Biochemist: The target is an alpha/beta fold hydrolase from Myroides, possibly just one domain, and the binder is a nanobody.

Target: MIHKSLTYKNIALSYCEQGQGEPIIFLHGFLATANMWEYFTKHFSRTHQVFSVDLLGHGQSECLGYIHSMEDMADAVYAIVQENQLENLTIVGHSMGGYVALAFGELYPDIVNKIILVASTSAADSAERKANRDRSISIIKKNSATFIKMALSNLFTDENRINHHTEIDNAITQALQLPVQGVIAALEGMKERTDREVLLHFAPYTINMIFGEYDTVMPLENTLQQLQGTTIEHSIIKGGHMLHIDSKELLLQSLDTFINKKAE

Starting nanobody: QVQLVESGGGLVQSGDSLRLSCTASGRIFPFMAMGWYRQAPGKRRELVADIINEVILLYADSVKGRFTISRDNTKDTVYLQMNSLKPEDTAVYYCNASVIINGPTYWGKGTQVTVSS

Structure prediction before any mutation:
């Protein structure tokens, strides 16, 4: 895996590249980094040119401002796409990374071959979810470390916290290094995002979805409703929101199926 | 399925103290945030104090030094000790329990606190 940096609007954008072939871009979720994809990029780099991006204010990518909209993050990804002259993209987005992938697909449809959403949604936030983001911002301004520890711990069952404690501790340790500005800017961006369900019906590219059966952030019953009236293929795997930790091998199998399936 | 029941409100005079309690029926996990909000007539509901496990997350600036939040996880109960009450503290006080990242949120029905001059 090769670490790269690009200067974008006077800030650093960080990403990793590996392999050759058709391009795949992996986009992480809130409080994560490009590192969440390492197991998957190692596998797919054998047959594809794979990229994993640190989104604005995460990992080694710097903050652009005080709000990082999903469109702002998509434009930063597009700068990496142009730097590497990529076309015919497959984009894999987890949670917030899925919101960014859909924003990208709306802004730059001509270069997208496929979008795969992992534990994500095309819907905008409800009023309740927006209020919870405002509550989170208030807490982070006073005590960011406690917020991050509790936010990540809440994504796992009691059993999974025991079974995957090392991976969870590593994720928490990495998230604690994020700048407070980046955490807040992402929450503001997610809160203000537009509904993109229209893409599920009319996008000129393939969209696939992978859901966790007991995901508490993206409850399965609610997220399946967005598929009504669509032909979108999806899979449901046994796991929660952090499928790359609690169901890594099942997630790999689902991604492998969708990534290697030819468009018809 | 969590129900939150507040108690301890009432009518008091300026300078008095009150202690609010909120007890959950149903399962509350230590990692859920519990807190107190208040809403005065014609005002927005505002966050007063918030606590997760036994770690205090914040106090509103208007109550710092006067109010204390605490939590007893063995009783699924959160408390708000309100000292040096002012007429400005008059409001309906609501208990809240929430999973911080977009999980379920539960509200109590509220308890009235009225502070007379």
């Amino acid at each position: 895996m090769i670490h790269k940096s690009l200067t974008y609007k006077n800030i650093a954008l960080s990403y990793c590249e590996q392999g050759q072939g058709e391009p795949i871009i992996f986009l992480h979720g809130f409080l994560a980094t490009a590192n969440m994809w390492e197991y998957f990029t190692k596998h797919f780099s054998r047959t594809h040119q794979v990229f994993s991006v640190d989104l604005l204010g995460h990992g080694q990518s710097e903050c652009l401002g005080y709000i990082h909209s999903m469109e702002d993050m998509a434009d930063a990804v597009y700068a990496i796409v142009q730097e590497n002259q990529l076309e015919n993209l497959t984009i894999v987005g987890h949670s917030m990374g899925g919101y960014v992938a859909l924003a990208f697909g709306e802004l730059y449809p001509d270069i997208v071959n496929k979008i795969i959403l992992v534990a994500s949604t095309s819907a905008a936030d409800s009023a309740e979810r927006k209020a919870n983001r405002d509550r989170s911002i208030s807490i982070i301004k006073k005590n960011s470390a406690t917020f991050i520890k509790m936010a990540l711990s809440n994504l796992f069952t009691d059993e999974n916290r025991i079974n995957h404690h090392t991976e969870i501790d590593n994720a928490i340790t990495q998230a604690l290094q994020l700048p407070v500005q980046g955490v807040i800017a992402a929450l503001e961006g997610m809160k203000e995002r537009t509904d993109r369900e229209v893409l599920l019906h009319f996008a000129p590219y393939t969209i696939n979805m992978i859901f966790g059966e007991y995901d508490t952030v993206m409850p399965l019953e609610n997220t399946l409703q967005q598929l009504q009236g669509t032909t979108i293929e999806h899979s449901i795997i046994k796991g929660g929101h952090m499928l790359h930790i609690d169901s890594k091998e099942l997630l790999l199998q689902s991604l492998d199926t969708f990534i290697n399936k030819k468009a018809e | 399925q969590v129900q939150l029941v507040e108690s301890g409100g009432g009518l008091v005079q300026s300078g008095d103290s009150l202690r609010l309690s909120c007890t959950a029926s149903g399962r509350i996990f230590p990692f859920m945030a519990m807190g107190w909000y208040r809403q005065a007539p014609g005002k927005r509901r505002e966050l007063v104090a918030d606590i997760i496990n036994e770690v205090i997350l914040l106090y509103a600036d208007s109550v710092k030094g006067r109010f204390t939040i605490s939590r007893d996880n063995t009783k699924d109960t959160v408390y708000l000790q309100m000292n040096s009450l002012k007429p400005e503290d008059t409001a309906v006080y609501y208990c809240n329990a929430s999973v911080i990242i977009n999980g379920p949120t539960y509200w109590g029905k509220g308890t009235q606190v009225t502070v007379s001059s």

Numbering each chain sequentially, without an antibody scheme, where is the site?

Structural biologist: Mostly on the target's helices between Glu128 and Arg161, plus loop residues such as Phe30, Thr216 and Val217. Every structure and binding effect here comes from computation, not experiment.

Biochemist: Is binding predicted to survive intact with isoleucine in place of the nanobody's Phe31, in CDR1?

Structural biologist: No, it weakens. Phe31 only grazes target Met150 and Asn154, yet the mutant has no reliable pose. Such light contacts don't explain the loss. The starting design remains the reference.

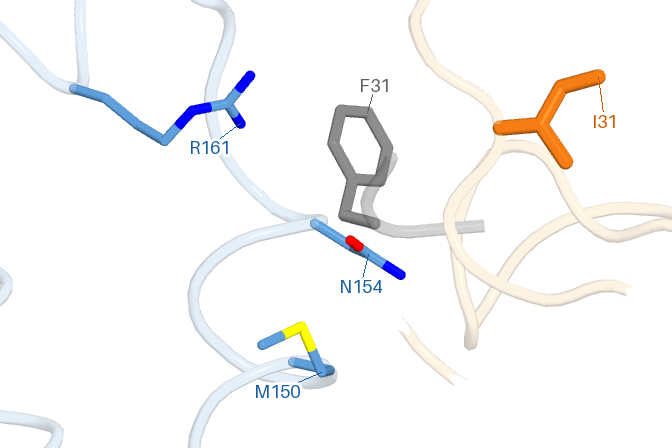
Isoleucine in place of Phe31, overlaid on the earlier pose near target Met150, Asn154 and Arg161, with the old side chain gray, the new orange and target residues blue. Here and below, any dashes link polar atoms that lie close in one sampled model; the text counts only contacts that most of the models share.

Biochemist: Do histidine in place of Ser98 and leucine in place of Ile101, both in CDR3, give better affinity than the reference?

Structural biologist: Yes, better predicted affinity. Ser98 only brushes target Arg135, whereas histidine packs against it and hydrogen-bonds to it. Leu101 keeps isoleucine's contact with target Ala151 and adds Phe30 and Leu155, a hydrophobic patch that plausibly suits its shape. The pose shifts, and either mutation could be responsible. This becomes the reference.

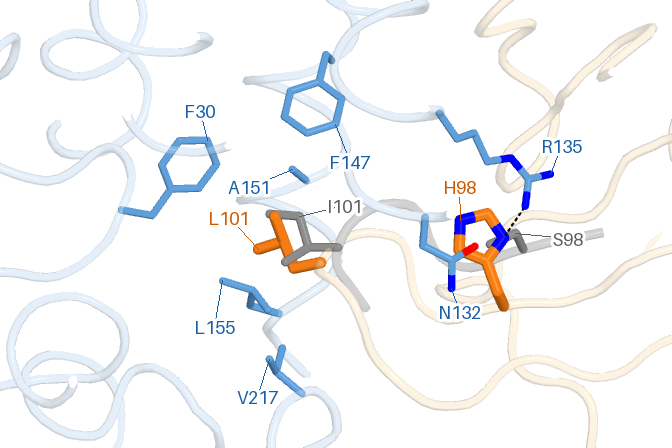
Histidine in place of Ser98 and leucine in place of Ile101, with target Phe30, Arg135, Ala151 and Leu155.

Biochemist: Would proline in place of Val99 and arginine in place of Gly103, both in CDR3, tighten or loosen the grip?

Structural biologist: Loosen it greatly, the prediction says. In the reference, Val99 rests on target Thr216, and Gly103 skims target Arg129, Asn132, Thr216 and Val217. The mutant finds no convincing pose, and this pair alone can't tell us why.

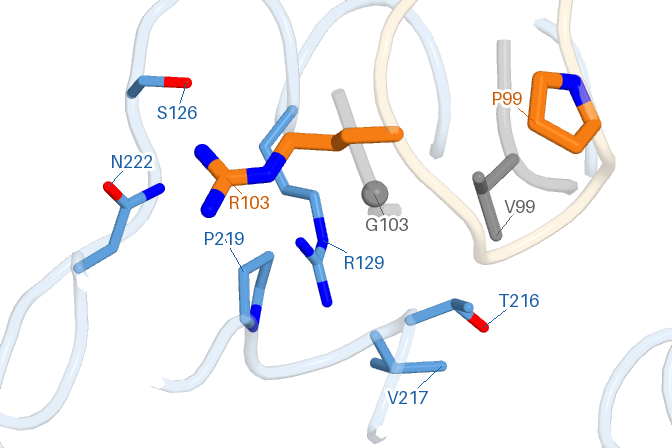
Proline in place of Val99 and arginine in place of Gly103, with target Arg129, Thr216 and Val217.

Biochemist: Does arginine in place of Gly103 alone favour binding or disfavour it?

Structural biologist: It strongly disfavours predicted binding, again leaving no trustworthy pose. I infer that a long, positive side chain fits badly where glycine lies so close to the target, especially beside the target's own Arg129.

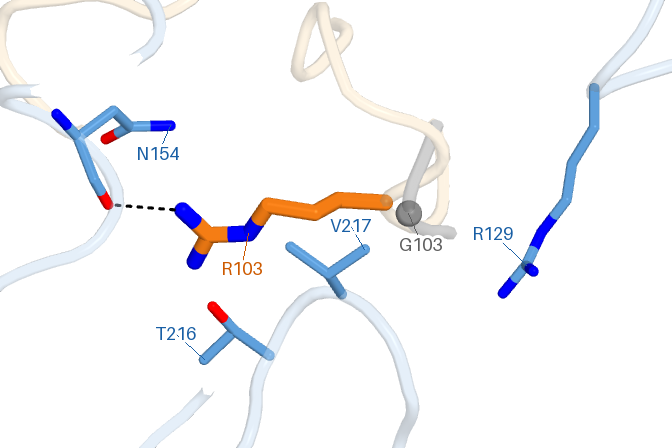
Arginine in place of Gly103, with target Arg129, Asn154, Thr216 and Val217.

Biochemist: In your opinion, does leucine in place of Phe31, together with arginine in place of Gly103, push affinity up or down?

Structural biologist: Far down, as modelled. Phe31 packs against target Asn154 and Thr216 in the current reference, but this design has no dependable pose. Arginine alone does that much, so leucine's effect is hidden.

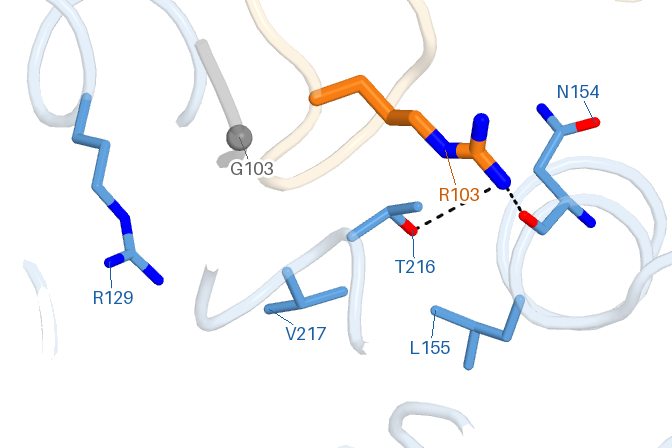
Arginine in place of Gly103 in the double mutant, with target Arg129, Thr216 and Val217.

Biochemist: Does binding survive those two mutations plus asparagine in place of Ile28, in CDR1?

Structural biologist: No, it is predicted to weaken sharply. Ile28 has no lasting target contact to lose, and the pose stays uncertain. Neither CDR1 mutation rescues Arg103.

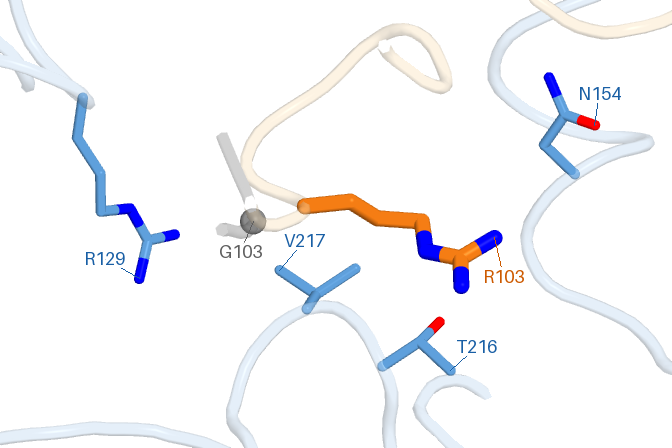
Arginine in place of Gly103 in the triple mutant, with target Arg129, Asn154 and Thr216.

Biochemist: Do threonine in place of Phe31 and tyrosine in place of Ile52, in CDR2, improve on the reference's affinity?

Structural biologist: No, computed affinity is poorer. Tyr52 keeps isoleucine's packing on target Met150 and Asn154, and both it and the Thr31 backbone hydrogen-bond to Asn154. But position 31 and Val99 leave target Thr216, Val55 leaves target Met150, and Pro104 leaves target Pro219. The new bonds apparently don't repay the lost packing.

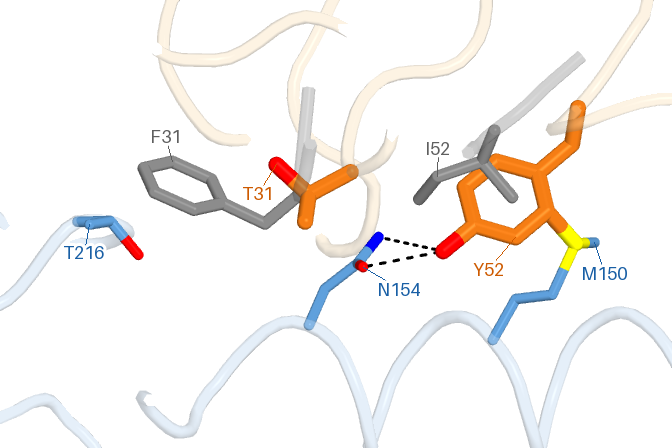
Threonine in place of Phe31 and tyrosine in place of Ile52, with target Met150, Asn154 and Thr216.

Biochemist: Would leucine in place of Phe31, leucine in place of Ile100 and serine in place of Asn102 tighten or loosen the grip?

Structural biologist: Loosen it, by prediction. The pose shifts, with Leu31 gaining a backbone hydrogen bond to target Asn154 but losing Thr216. In CDR3, Leu100 keeps target Phe147 and Ala151 and adds Met150. Asn102 hydrogen-bonds to target Asp125 and Arg129 and packs on Arg129 and Arg133, while the shorter serine bonds only to Thr216. That may be the cost, though no mutation is isolated.

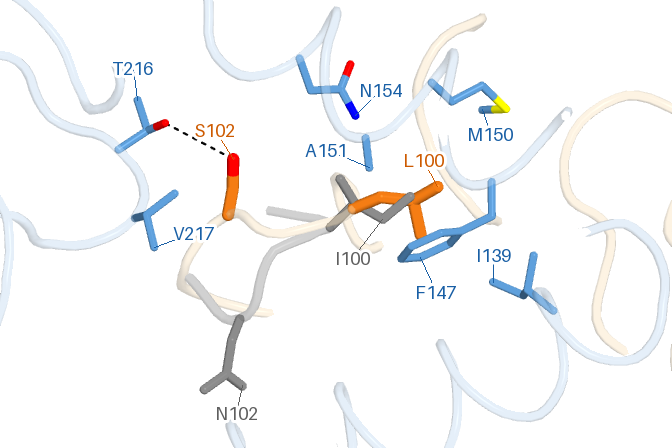
Leucine in place of Ile100 and serine in place of Asn102, with target Phe147, Met150, Ala151 and Thr216.

Biochemist: Do proline in place of Phe31 and, in CDR2, proline in place of Val55 and leucine in place of Tyr59 favour binding or disfavour it?

Structural biologist: They favour it in the model, although all three positions lose contact. Pro31 merely grazes target Asn154, Pro55 gives up target Met150, and Leu59 loses a faint touch on target Lys142. The nanobody resettles: its Pro30 meets target Thr216, its Leu47 moves from target Arg135 to Ile139, and its Asp50 trades a salt bridge with Arg135 for packing on target Met150. Prolines might stiffen the loops helpfully, but the contacts don't settle the cause. This is the new reference.

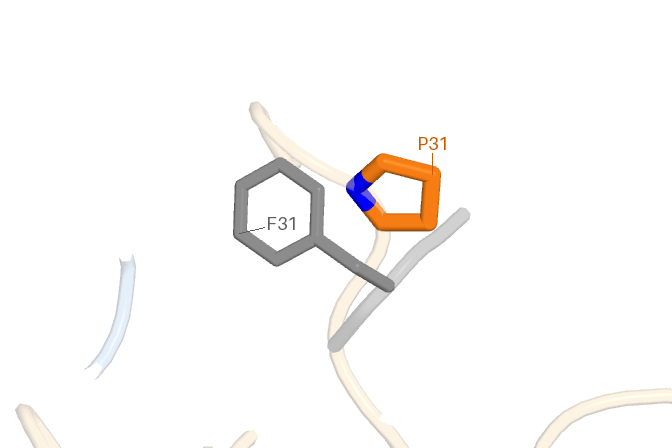
Proline in place of Phe31, with the old binder overlaid on the new pose and no target residue near enough to draw.

Biochemist: What's your view of aspartate in place of Ile56, in CDR2: affinity up or down?

Structural biologist: Up, as computed. Isoleucine packs on target Met150 and Ser153, which aspartate scarcely touches, while Leu101 gains packing on target Ala151. A negative charge may suit this edge near target Arg161, but no salt bridge appears, so that is conjecture. The reference now carries Asp56.

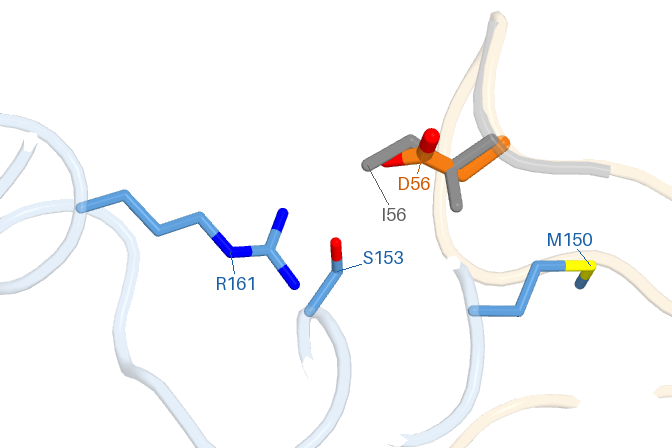
Aspartate in place of Ile56, with target Met150, Ser153 and Arg161.

Biochemist: Is binding left intact by asparagine in place of Ile28 with leucine in place of Ile100?

Structural biologist: No, expected binding is far weaker. Position 28 makes no steady contact either way. Ile100 packs on target Phe147, Met150, Ala151 and Asn154, with a backbone hydrogen bond to Asn154. Leucine keeps only Met150 and Ala151, and the pose shifts. Isoleucine's branching probably fits better, though Asn28 could act indirectly.

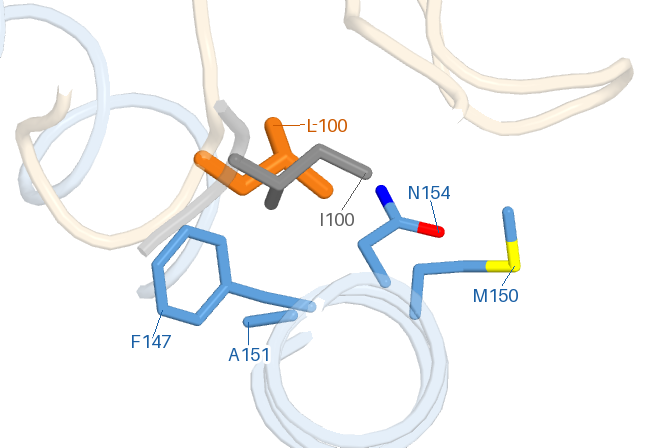
Leucine in place of Ile100, with target Phe147, Met150, Ala151 and Asn154.

Biochemist: Do arginine in place of Gly103 and asparagine in place of Thr105, in CDR3, give better affinity than the reference?

Structural biologist: No, far poorer predicted affinity. In the reference, the Gly103 backbone hydrogen-bonds to target Asn132, and Thr105 bonds to target Glu128 and Asn132. No credible pose remains, as in every design with Arg103, so asparagine can't be judged separately.

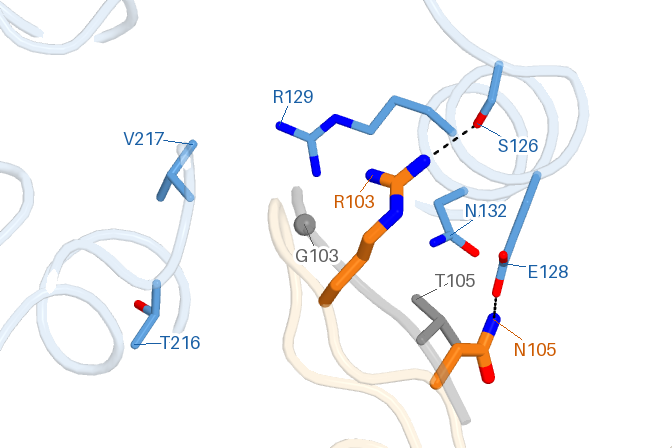
Arginine in place of Gly103 and asparagine in place of Thr105, with target Glu128, Arg129 and Asn132.

Biochemist: Would leucine in place of each of Pro31, Ala33 and Ile52 tighten or loosen the grip?

Structural biologist: Loosen it considerably, in the model. Leu31 packs on target Asn154, which proline only brushes. Ala33 in CDR1 also brushes Asn154, whereas Leu33 lies against target Arg135 and Ile139. Leu52 keeps target Met150 but swaps Ser153 and Asn154 for Ile139. The Asp50 salt bridge returns, yet Ile100 loses its backbone bond to Asn154. The added bulk seems to push the nanobody into a poorer pose.

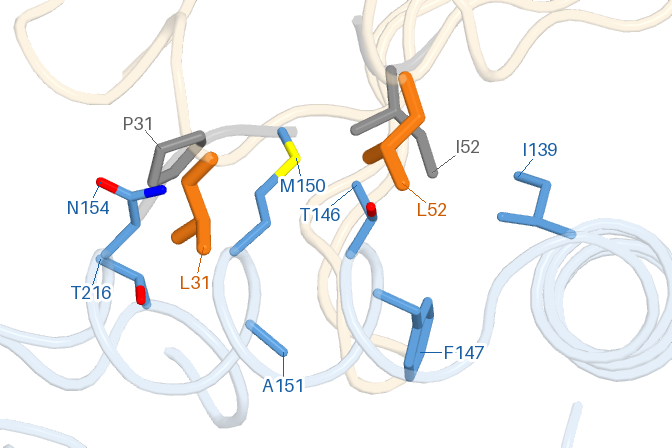
Leucine in place of Pro31 and Ile52, with the old binder overlaid on the new pose beside target Ile139, Met150 and Asn154.

Biochemist: Do leucine in place of Ile52 and isoleucine in place of Leu101 favour binding or disfavour it?

Structural biologist: They disfavour predicted binding. Position 52 loses target Met150, position 101 loses target Val217, and Asn102 loses its hydrogen bond to the backbone of target Arg129. Both mutations only move a branch point, which suggests that shape matters beyond hydrophobicity, though their shares are unknown.

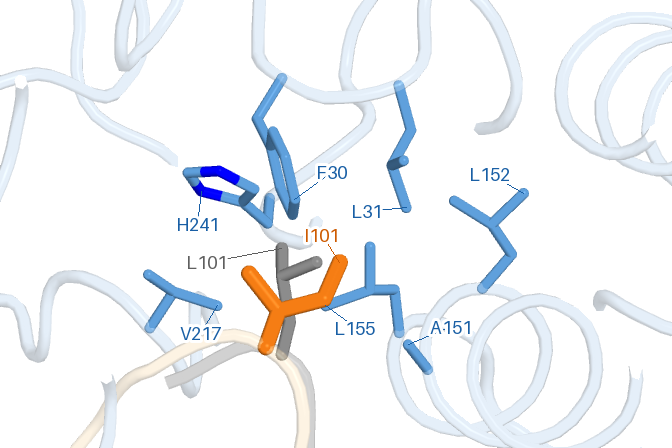
Isoleucine in place of Leu101, with target Phe30, Ala151, Leu155 and Val217.

Biochemist: Which design is best overall?

Structural biologist: The one carrying Pro31, Pro55, Asp56, Leu59, His98 and Leu101. Its predicted binding is far better than the starting design's, with moderate confidence in the interface.

Its sequence: QVQLVESGGGLVQSGDSLRLSCTASGRIFPPMAMGWYRQAPGKRRELVADIINEPDLLLADSVKGRFTISRDNTKDTVYLQMNSLKPEDTAVYYCNAHVILNGPTYWGKGTQVTVSS

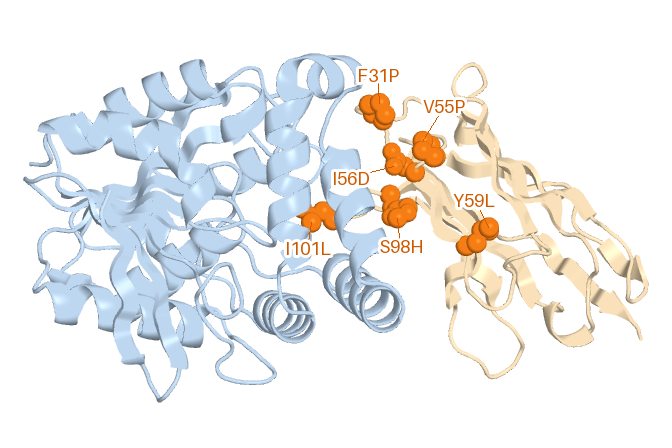
The final complex, with the target pale blue, the binder pale orange and side chains differing from the start as orange spheres.

Biochemist: So what does this target want from a binder?

Structural biologist: The predictions favour closely fitting aliphatic side chains: Ile100 against target Phe147, Met150, Ala151 and Asn154, Leu101 against target Phe30, Leu155 and Val217, and Ile52 against target Met150. Beside them, they favour polar Asn102 and Thr105 and tiny Gly103, hydrogen-bonding along target Glu128, Arg129 and Asn132. The nanobody's Pro30 and Val99 cover target Thr216, its framework Tyr37 and Trp107 rest on target Arg135, and aspartate is preferred to isoleucine at 56.

They argue most clearly against arginine at 103 and, less directly, against exchanging leucine and isoleucine at 52, 100 or 101, or buying a new hydrogen bond at the price of existing packing.